Client: What am I starting from, and how does it sit?

Target, a putative phosphoserine phosphatase 2 from the Parcubacteria group: MVKSRRLKNKYYILRHGQTIHQTNKKDIIYGWPDDTIPCGLTSLGKKQIKHSAQQLKNEKIDLIFSSDARRTKETAEIVAQALGSKKVIFDTRLRDKNWGIFQEKPKSLLAGYFKDPTEMLTKAPARGESWQGVQKRIAAVIKNIESRYRGKNVLIISHGDPLCLLQGWMYNLDTKDLLYILTHKNEKIIKGGLDISYPQPGEWRKLAYNTSQ

Starting minibinder, 93 residues: SEAQFIYLARLLVEAAAREIRNILPRFETNEEKLRKLRKMQRDLKSEFRDYLEAAARSLSPAAFRRVRARATRLVAGMNRRITREIAKVQRAM

Consultant: Every structure and outcome here is computed, with no assay behind it. On binder helix 1, Q4, Y7, L8 and L11 lie against the target's F102, K105 and L109. E19 and, on helix 2, E47 form salt bridges with target R127. Further along helix 2, D50 pairs with target K123, A54 rests on Y113, and R57 hydrogen-bonds to the backbone of G112 and Y113. Each mutant is compared with the working design, the best so far.

Client: Estimate whether Y7G/L8G/E47K improves, impairs or maintains binding.

Consultant: It likely impairs it severely, and no reliable pose emerges. The glycines remove helix 1 side chains that covered target L109 and F102, while K47 brings positive charge toward R127. Any of these could be responsible.

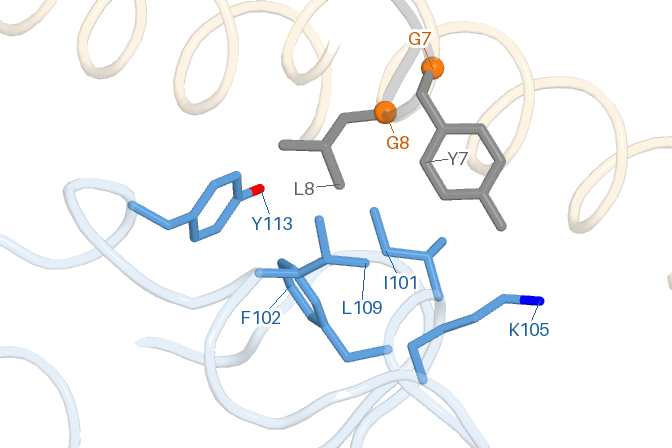
L8G and Y7G overlaid on the earlier pose near target F102, K105 and L109, with old side chains gray, new ones orange and target residues blue. Dashes in these pictures mark polar contacts in a single prediction; the text follows the consensus of the predictions, so the two can differ.

Client: Does L11K/D43N/E47M weaken the interaction?

Consultant: Yes, greatly, in the prediction, which finds no convincing placement. L11 lay against target K105, where another lysine may be repelled. The other mutations remove two acids near R127.

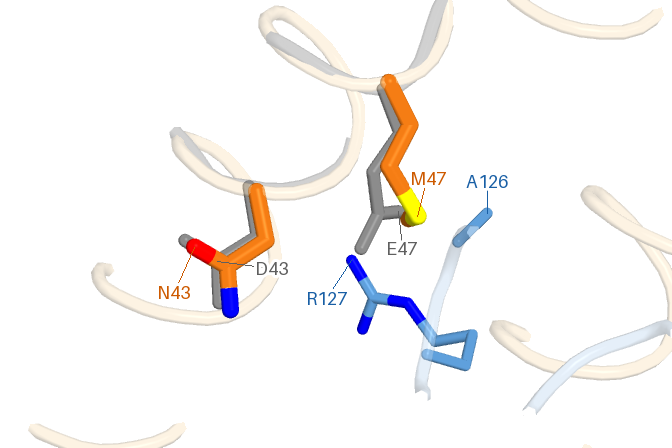
E47M and D43N overlaid on the earlier pose beside target A126 and R127.

Client: How does L11F/D43G/D50R change affinity?

Consultant: It probably lowers it sharply, leaving the pose uncertain. D50R turns a salt-bridge partner of target K123 into a like charge. F11 adds bulk by K105 and G43 may loosen helix 2, so the blame can't be assigned.

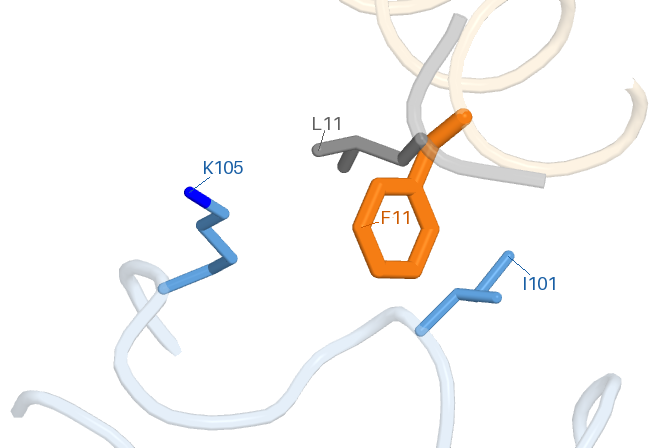
L11F beside target I101 and K105.

Client: Assess whether E47R/A54H/R57F gains or loses affinity.

Consultant: It is likely to lose a great deal, with no dependable docking. Three helix 2 contacts change together: arginine faces target R127, histidine may crowd Y113, and phenylalanine cannot donate R57's hydrogen bonds.

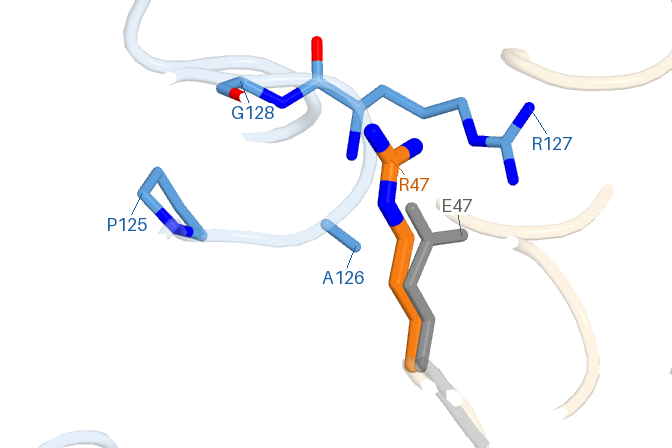
E47R overlaid on the earlier pose near target A126 and R127.

Client: If S58N were made, would binding suffer?

Consultant: No, it is predicted to improve. On helix 2, S58 only grazed target G112. The longer asparagine rests against it and hydrogen-bonds to its backbone, which plausibly explains the gain. S58N enters the working design.

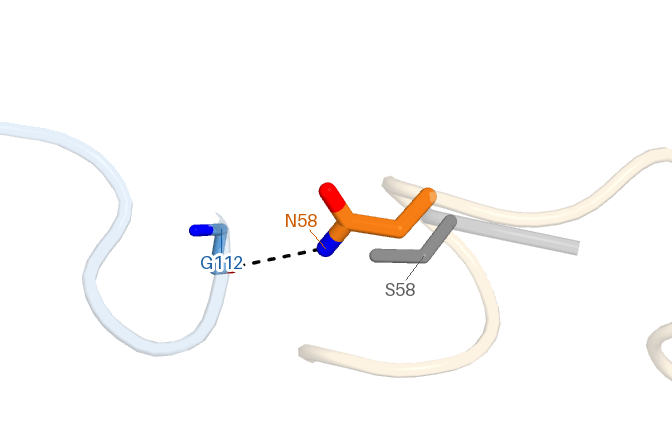
S58N beside target G112.

Client: Should I prioritize R57Q?

Consultant: No, predicted binding falls steeply. Glutamine loses the hydrogen bonds to the target's G112 and Y113 backbone and hardly reaches K115. Binder L8 also comes off L109. This single mutation suggests that arginine's reach and multiple donors matter here.

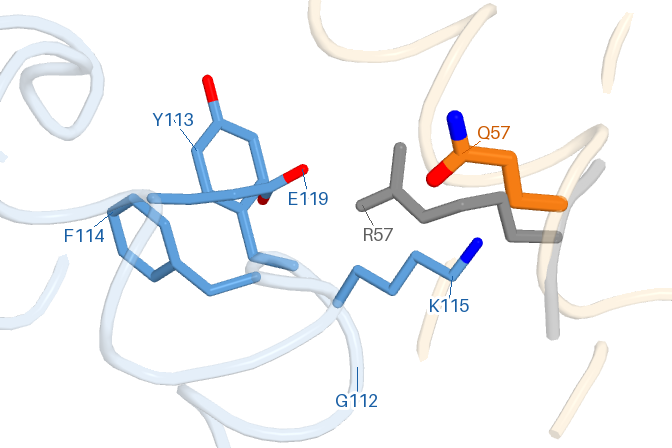
R57Q near target G112, Y113 and K115.

Client: What is your estimate for Y7L/N58S?

Consultant: It likely impairs binding. L7 still touches target L109 but lacks tyrosine's hydrogen bond to K105. S58 bonds to the G112 backbone in this model, without asparagine's packing. Undoing the earlier gain may account for the drop.

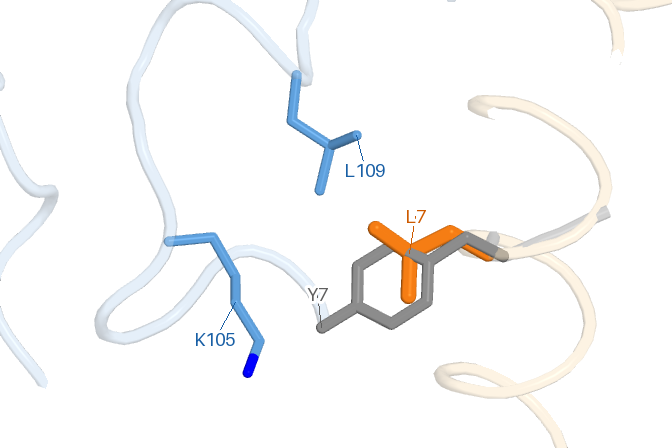
Y7L near target K105 and L109.

Client: Does Y7M/A54I weaken the interaction?

Consultant: No, the modelled interaction is essentially unaffected. M7 keeps target L109 without the K105 bond, and I54 stays on Y113. Binder L12 gains a contact with I101, while L8, E47 and D50 each lose one. The tyrosine bond looks dispensable, at least in this pairing. Neither mutation is kept.

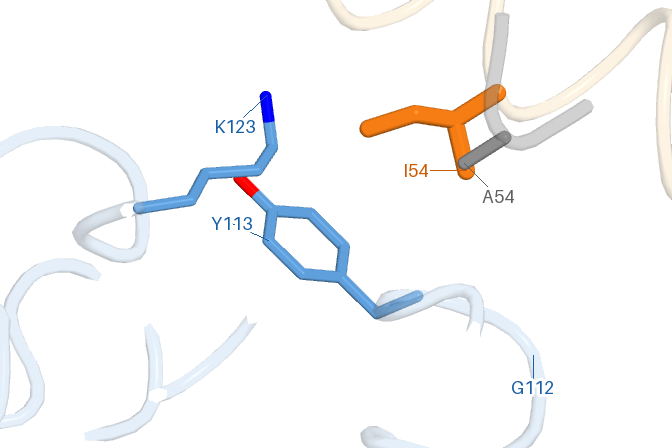
A54I near target G112, Y113 and K123.

Client: What does Q4K/F5W/A87G do to affinity?

Consultant: It probably raises it. K4 retains Q4's packing on target L109 and adds hydrogen bonds to the L109 and A111 backbone. F5 had no stable contact, whereas the larger W5 lies on G112 and Y113. G87, on helix 3, stays off the target. The helix 1 pair is the likelier source, though neither is isolated. All three carry forward.

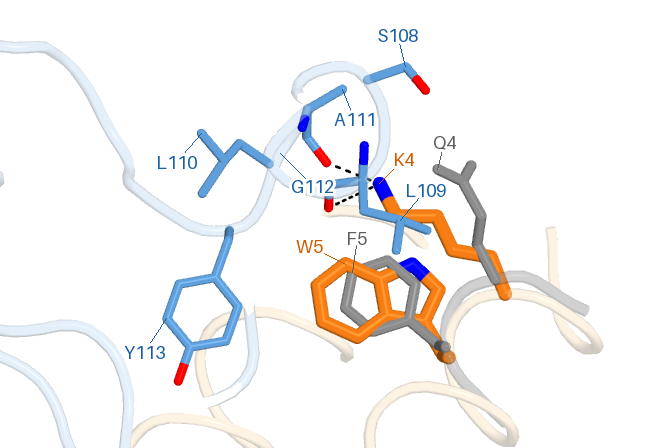
Q4K and F5W along target residues S108 to Y113.

Client: Is A16M/Y51W likely to gain or lose affinity?

Consultant: It is likely to gain. On helix 1, A16 just brushed target R127, while methionine packs against it, and binder L12 joins in. Covering the arginine's hydrocarbon stem may outweigh the like charge of binder K36, now nearby. Position 51 makes no lasting contact before or after, though it could help indirectly. Both mutations stay.

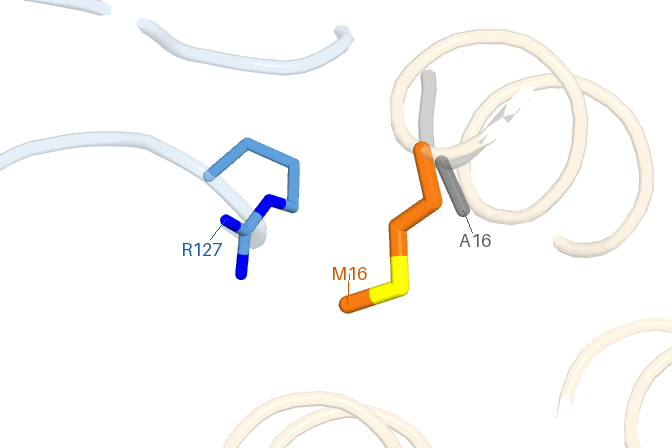
A16M beside target R127.

Client: Would binding suffer with W5Q/A54D/N58L?

Consultant: Yes, heavily, by prediction. All three positions lose their hold on target G112 and Y113. The binder shifts, its R18 finding target W32 and Q103 while the salt bridges to K123 break. Losing the ring and the amide, and putting an acid against Y113, could each contribute.

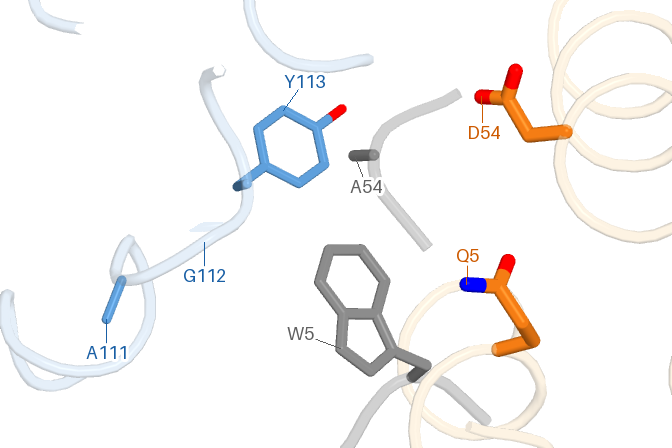
W5Q and A54D near target A111, G112 and Y113.

Client: Should I prioritize L12F?

Consultant: There is no particular reason to, as predicted binding is about unchanged. Phenylalanine keeps leucine's contact with target R127 and adds A126, but more contact brings no evident benefit. L12 remains.

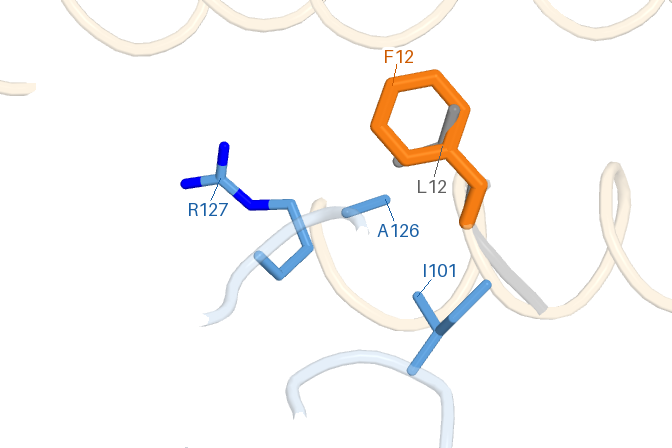
L12F near target I101, A126 and R127.

Client: Would you expect K4W/W5H/E47Q to improve, impair or maintain binding?

Consultant: It likely impairs it badly, and the model cannot place the binder with confidence. W4 lacks the amine that bonded to the target backbone, H5 offers a smaller ring to G112 and Y113, and Q47 removes a charge facing R127.

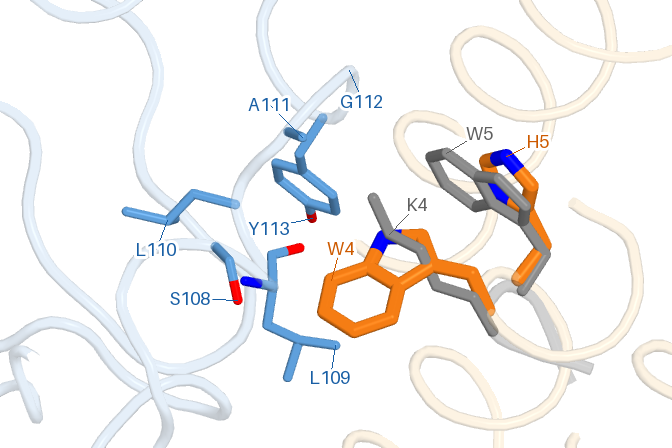
K4W and W5H overlaid on the earlier pose along target S108 to Y113.

Client: Does E47Q alone weaken the interaction?

Consultant: No, it is predicted to be essentially unaffected. Glutamine still touches target A126 and replaces the salt bridge with a hydrogen bond to R127. The charge seems optional here, which points to K4W/W5H as the main trouble in the previous mutant. The working design keeps E47.

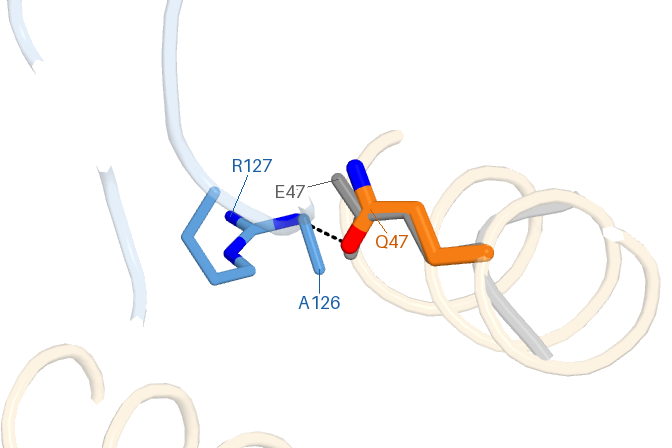
E47Q beside target A126 and R127.

Client: How does L8E change affinity?

Consultant: It probably lowers it drastically. L8 nestled against target F102 and L109, and glutamate contacts neither, presumably because burying a charge there is costly. The pose moves, K4 loses its grip, and new contacts from binder E14 and A15 don't compensate.

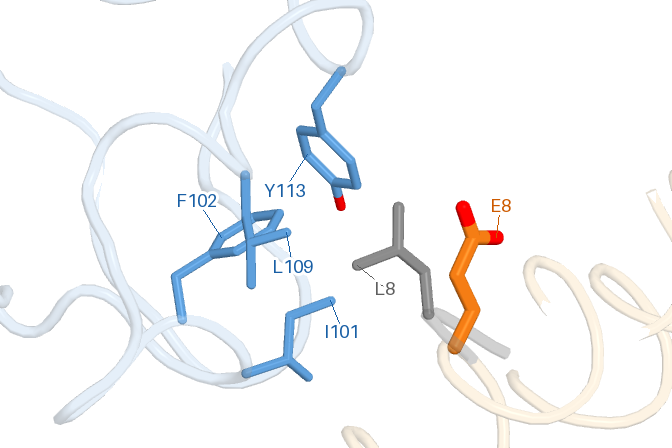
L8E near target I101, F102, L109 and Y113.

Client: Which design comes out best overall?

Consultant: The one carrying Q4K/F5W/A16M/Y51W/S58N/A87G. Its predicted binding is far better than the start's, with a confidently modelled interface.

Final sequence: SEAKWIYLARLLVEAMAREIRNILPRFETNEEKLRKLRKMQRDLKSEFRDWLEAAARNLSPAAFRRVRARATRLVAGMNRRITREIGKVQRAM

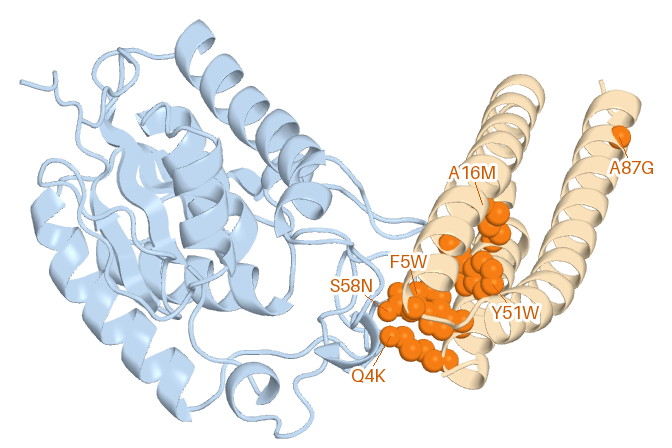
The final complex, with the target pale blue, the binder pale orange and side chains that differ from the start as orange spheres.

Client: So what does this target want?

Consultant: The predictions favor a hydrophobic side chain at binder position 8, against target F102 and L109, and hydrogen-bond donors for the target backbone between L109 and Y113, supplied by K4, R57 and N58. Single mutations support L8, R57 and N58 directly. W5's broad ring on G112 and Y113, like K4, has support only in combination.

Around target R127, they favor nonpolar packing from binder positions 12 and 16, with an acid or amide at 47. Binder D50 and E53 complement target K123, and positions 7 and 54 appear to tolerate some nonpolar alternatives.

Avoid an acid at 8 or glutamine at 57. Positive charges at 11, 47 or 50 and an acid at 54 also look risky, though each appears only alongside other mutations.